# Minibinder variants against an Actinomycetes SDR family oxidoreductase

The target was an SDR family NAD(P)-dependent oxidoreductase from Actinomycetes.

Target sequence: MEINLLTHAACVQLVTPALTRRGRGRIVAVSSVLTQLGRVDLAAYIAAKSGLEGLVRALARELGPHGVTINCVRAGSIEVPAEQAVVPDHAAMVVRQLDRQCIKRRGLPDDIAAAVGFLAGPDAGFITGQCLTVDGSWCMA

Starting binder sequence: HLSPNIKVKTKRTGKVIKVNILFDLSDVKSQAELQAHLAELKRVIRSIMAKYPGADFEVVVEALPKGKFLITVIIRL

All structures and binding outcomes described here were computational predictions, and none was measured.

## Step 1: V60A

The first mutation shortened Val60 in the binder's third strand, whose contacts were unknown because the starting design could not be placed reliably on the target. The variant scored below the start and was dropped. Its placement was also uncertain, so no contact explained the decline.

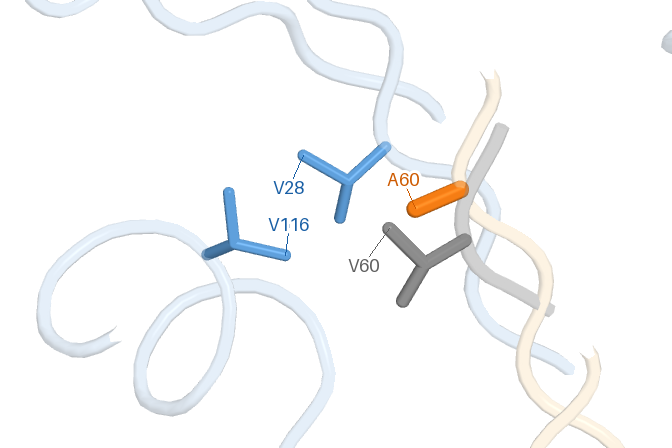
V60A near target Val28 and Val116, with the old side chain gray, the new one orange and target residues blue. The close-ups each come from a single predicted structure, whose polar contacts are dashed; only those that persist from model to model count as bonds in the text.

## Step 2: R46E

Arg46, in the helix of the still unplaced binder, became glutamate. Predicted affinity was higher, and this variant became the current lead. The binder now adopted a defined pose, although Glu46 made no consistent target contact. Reversing the charge may have eased repulsion from the site's arginines.

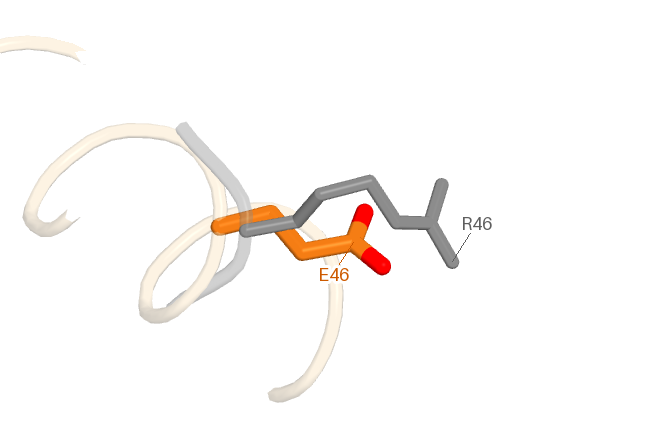
R46E, with no target residue close enough to be drawn.

## Step 3: V59E

Glutamate replaced third-strand Val59, which lay against target Val15 and formed backbone hydrogen bonds with target Arg26 and Val28. The mutation was predicted to be harmful. The pose became uncertain, probably because pairing the strands would have buried a charge against a nonpolar surface.

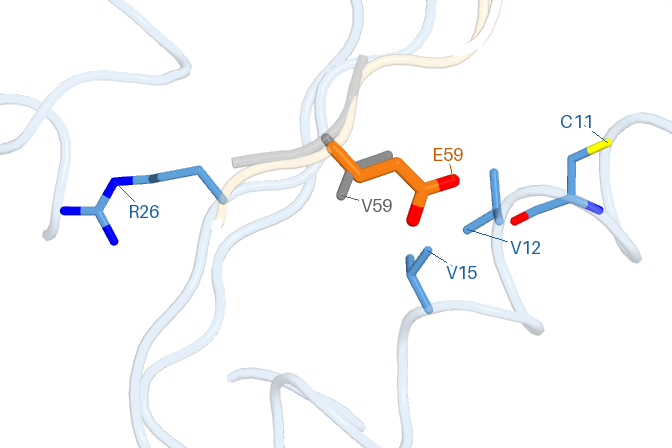
V59E laid onto the earlier design's pose, beside target Cys11, Val12, Val15 and Arg26.

## Step 4: A55D

Loop residue Ala55, whose backbone hydrogen-bonded to target Arg22, was changed to aspartate. This design scored below the current lead and had no dependable placement. Despite the nearby arginine, aspartate may have disturbed the loop shape that presented the backbone for bonding.

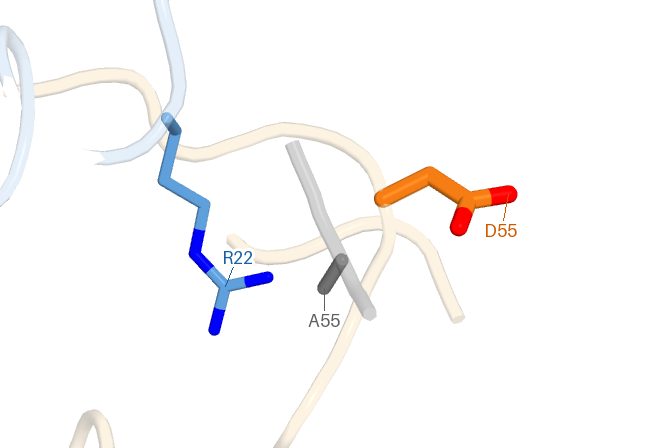
A55D beside target Arg22.

## Step 5: Q31E

Gln31, a helix residue without lasting target contacts, became glutamate. Predicted affinity was essentially unchanged, and the mutation was not kept. Glu31 found no regular partner either, which probably explained the tolerance.

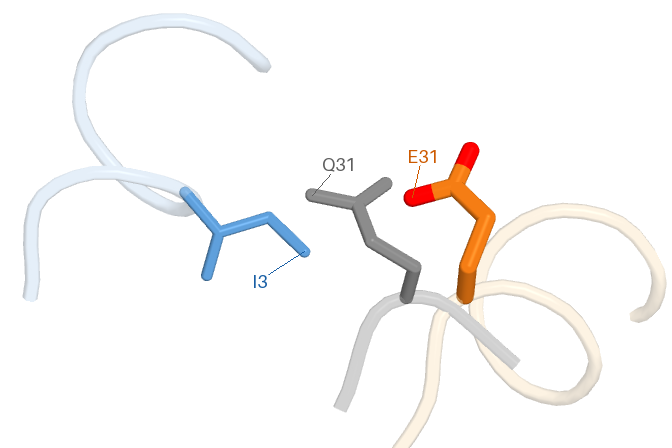
Q31E with target Ile3.

## Step 6: L41A, E58D and E62M

Three binder residues changed together. Helix residue Leu41 had rested on target Leu14; in the third strand, Glu58 had touched target Arg26 and Ala120, and Glu62 target Val30. The combination was predicted to be harmless, but brought no gain and was not retained.

Ala41 only grazed Leu14, Asp58 stayed against Arg26 and hydrogen-bonded to its backbone, and Met62 still met Val30. Binder Met49 also reached target Ala18. Small gains and losses may have cancelled.

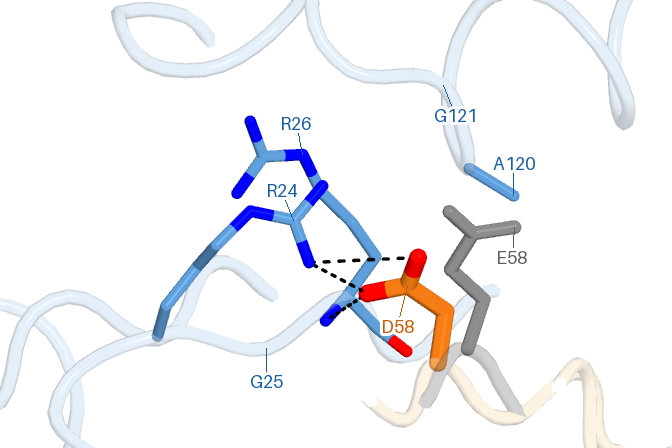
E58D among target Arg24, Gly25, Arg26, Ala120 and Gly121.

## Step 7: V60W

In the current lead, Val60 nestled against target Val28 and Val116. With tryptophan there, predicted affinity was far lower. No reliable pose remained, suggesting that the indole ring was too large for the space beside the paired strands.

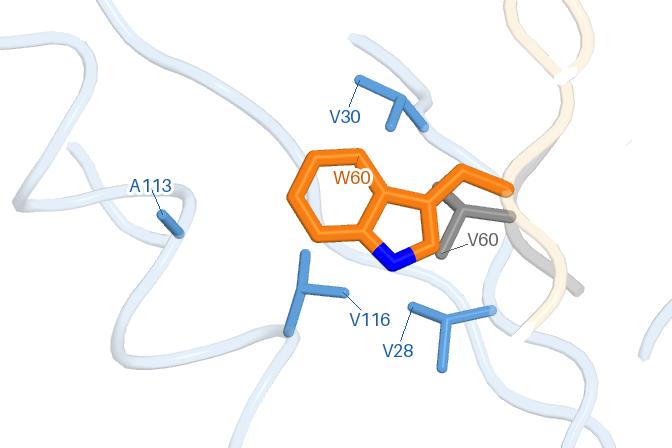
V60W with target Val28, Val30, Ala113 and Val116.

## Step 8: V60F, E62W and A63Y

Aromatic residues replaced third-strand Val60, Glu62 and Ala63. The first had touched target Val28 and Val116, the second target Val30, and the third target His8. The variant scored far below the current lead and could not be positioned with confidence. The added bulk probably obstructed strand pairing, though no single ring could be blamed.

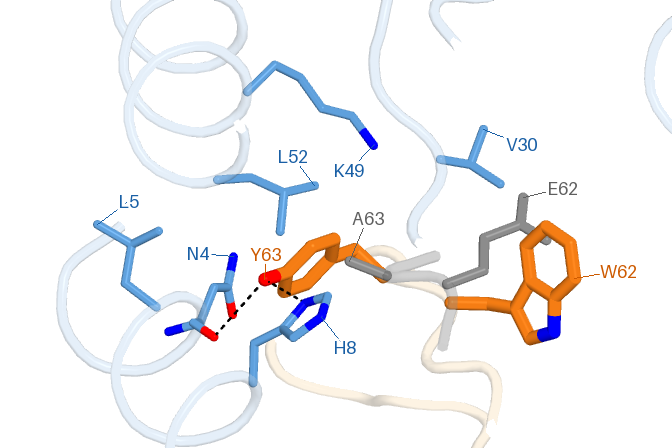
A63Y and E62W near target Asn4, Leu5, His8, Val30, Lys49 and Leu52.

## Step 9: L38F, K51E and V61I

In the binder's helix, Leu38 had contacted target Ala10, while Lys51 had no regular partner. Strand residue Val61 had touched target Val12 and paired with the backbone of target Val28 and Val30. Mutating all three left predicted affinity about level, and the current lead stood.

Ile61 preserved the valine's interactions and added target Cys11, Phe38 added target Leu14, and binder Met49 met target Ala18. The larger side chains apparently fitted, but the extra contacts brought no net benefit.

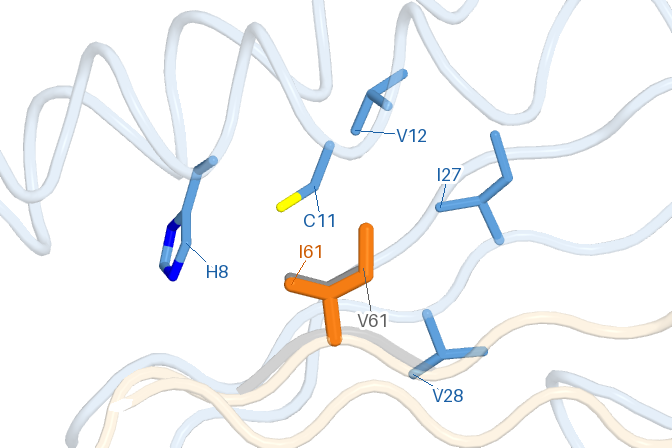
V61I among target His8, Cys11, Val12, Ile27 and Val28.

## Step 10: L38W, V59D and V61M

This step altered binder Leu38 and the strand-pairing Val59 and Val61, whose side chains had met target Ala10, Val15 and Val12, respectively. The set was predicted to be very harmful, and the binding mode became unclear. Burying Asp59 was a plausible cause, echoing V59E, although the other mutations could have contributed.

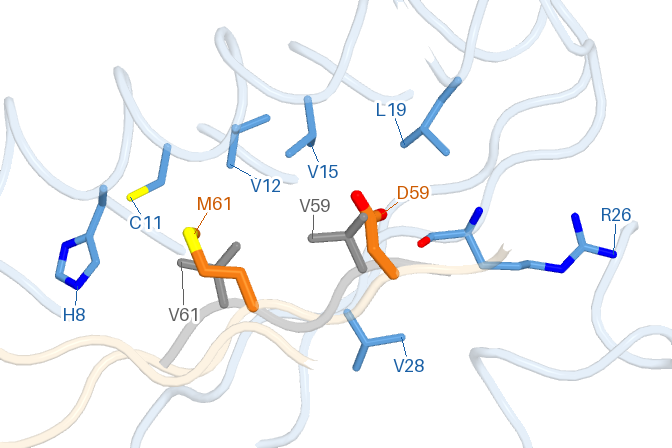
V61M and V59D with target residues including Cys11, Val12, Val15 and Leu19.

## Step 11: F57E, V59L and V60Y

All three mutations fell in the third strand, where Phe57 had lain against target Arg22, Val59 against target Val15, and Val60 against target Val28 and Val116. Predicted affinity was lower than for the current lead. With no trustworthy pose, the loss of the ring at 57 could not be separated from possible crowding at 59 and 60.

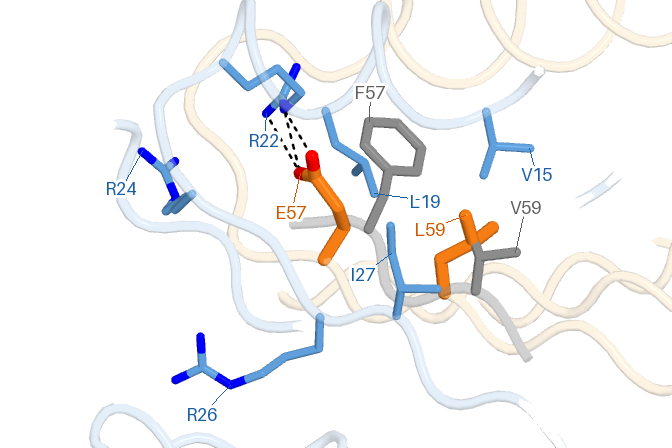
V59L and F57E near target Val15, Leu19, Arg22, Arg24, Arg26 and Ile27.

## Step 12: F57E

Here F57E was made alone, removing the ring that lay against target Arg22. The variant scored below the current lead, again without a settled pose. Arginine offers a flat guanidinium group and a hydrocarbon stem as well as a charge, and an aromatic ring probably suited those surfaces better than glutamate did.

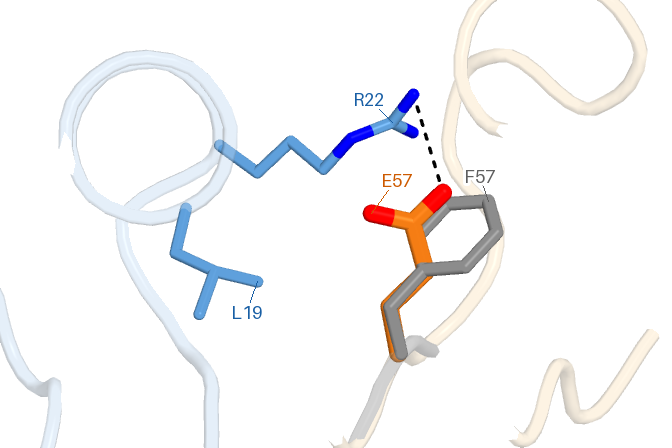
F57E beside target Leu19 and Arg22.

## Step 13: A63K

Lysine replaced third-strand Ala63, which touched target His8. The mutation was predicted to be harmless but offered no advantage, and it was left out. Lys63 maintained the His8 contact, while binder Glu46 formed a salt bridge with target Arg21. A flexible chain seemingly found room at this end of the strand.

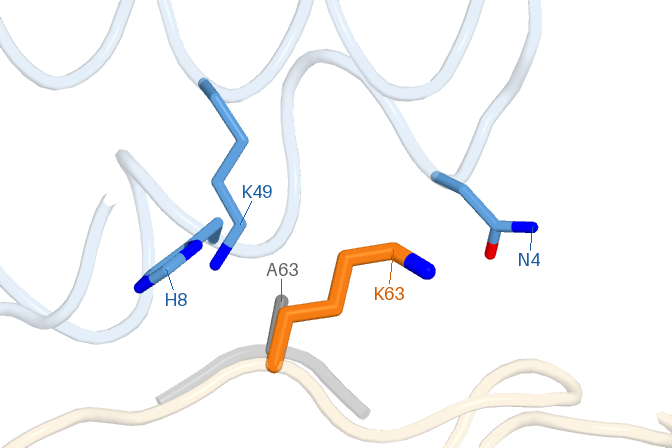
A63K with target Asn4, His8 and Lys49.

## Step 14: Y52F, G54D and G67D

These mutations lay in the binder's loops. Tyr52 had brushed target Arg22, Gly54 had skimmed target Arg22 and Arg24, and Gly67 had no persistent contact. The variant scored far above the current lead and replaced it.

The backbone of Phe52 now hydrogen-bonded to target Arg22, and those of Asp54 and Ala55 to target Arg24, while Asp67 remained unengaged. Binder Glu46 gained a salt bridge with target Arg21, and the Val61 backbone a hydrogen bond to target His8. Replacing glycines may have steadied the loops while the added negative charge complemented the arginines, but no mutation's share was isolated.

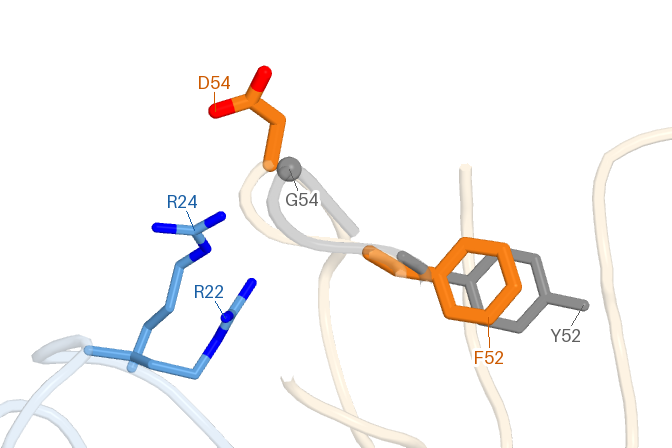
G54D and Y52F beside target Arg22 and Arg24.

## Step 15: E58S

Third-strand Glu58, which leaned on target Arg26 and Ala120, was shortened to serine. Predicted affinity was much higher, making this the current lead. Ser58 kept both contacts and hydrogen-bonded to the Ala120 backbone, which also gained a bond from binder Arg76.

A small, neutral hydroxyl group probably fitted here better than a carboxylate, and may have freed Arg76 to reach the target. Consistent with this, the step 6 combination containing aspartate had brought no gain.

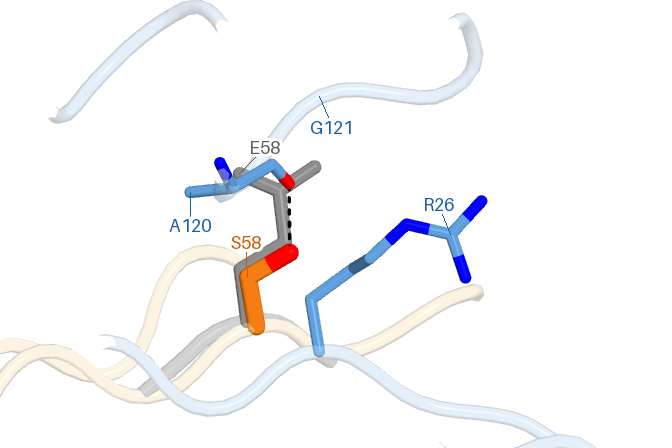
E58S with target Arg26, Ala120 and Gly121.

## Step 16: I45E, V60M and R76V

Before these mutations, helix residue Ile45 touched target Val15, Val60 touched target Val116, and fourth-strand Arg76 bonded to the backbone of target Ala120. Together they scored far below the current lead.

Glu45 still lay against Val15, now joined by binder Met49, and Met60 reached target Val30 as well as Val116. However, Val76 lost the hydrogen bond, and binder Glu46 lost its salt bridge to target Arg21. Those losses, and a charge on a nonpolar patch, probably outweighed the added packing.

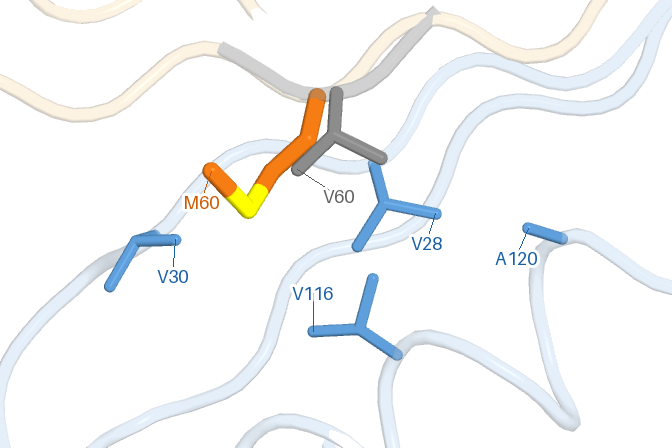
V60M among target Val28, Val30, Val116 and Ala120.

## Step 17: V60I

Binder Val60, resting on target Val116, was extended to isoleucine. The variant scored about level with the current lead and was not adopted. Ile60 touched target Ala120 as well as Val116, suggesting room for one more carbon on a β-branched side chain, but no reward for it.

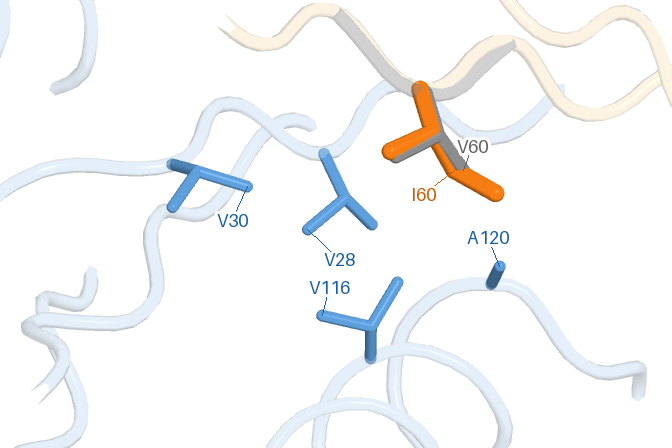
V60I among target Val28, Val30, Val116 and Ala120.

## The final design and what the target wanted

The best design came from step 15 and carried R46E, Y52F, G54D, E58S and G67D. It scored far above the start, with a confidently predicted interface.

Final binder sequence: HLSPNIKVKTKRTGKVIKVNILFDLSDVKSQAELQAHLAELKRVIESIMAKFPDADFSVVVEALPKDKFLITVIIRL

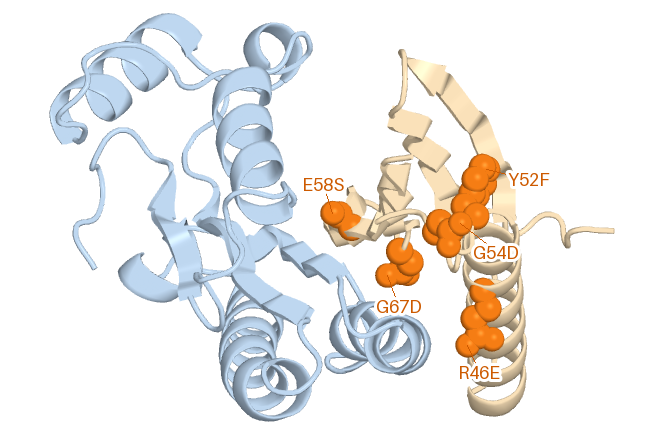
The final complex, with the target pale blue, the binder pale orange and side chains that differ from the start as orange spheres.

The predictions favored a binder strand pairing through positions 57, 59 and 61 with the backbone of target Arg26, Val28 and Val30. They preferred phenylalanine at 57, a small neutral serine at 58, and compact, β-branched hydrophobic residues from 59 to 61. Alongside, nonpolar binder residues at 38, 41, 45 and 49 covered target Ala10, Leu14, Val15 and Leu19.

Around this core, the models favored acidic partners for the target's arginines: binder Glu46 for Arg21 and binder Asp56 for Arg24, with the intervening loop's backbone bonding to Arg22 and Arg24. Binder Arg76 added a hydrogen bond to target Ala120. Negative charge was not welcome everywhere, however. The predictions argued against acids at binder positions 55, 57 and 59, and possibly 45, and against either alanine or a bulky aromatic ring at 60.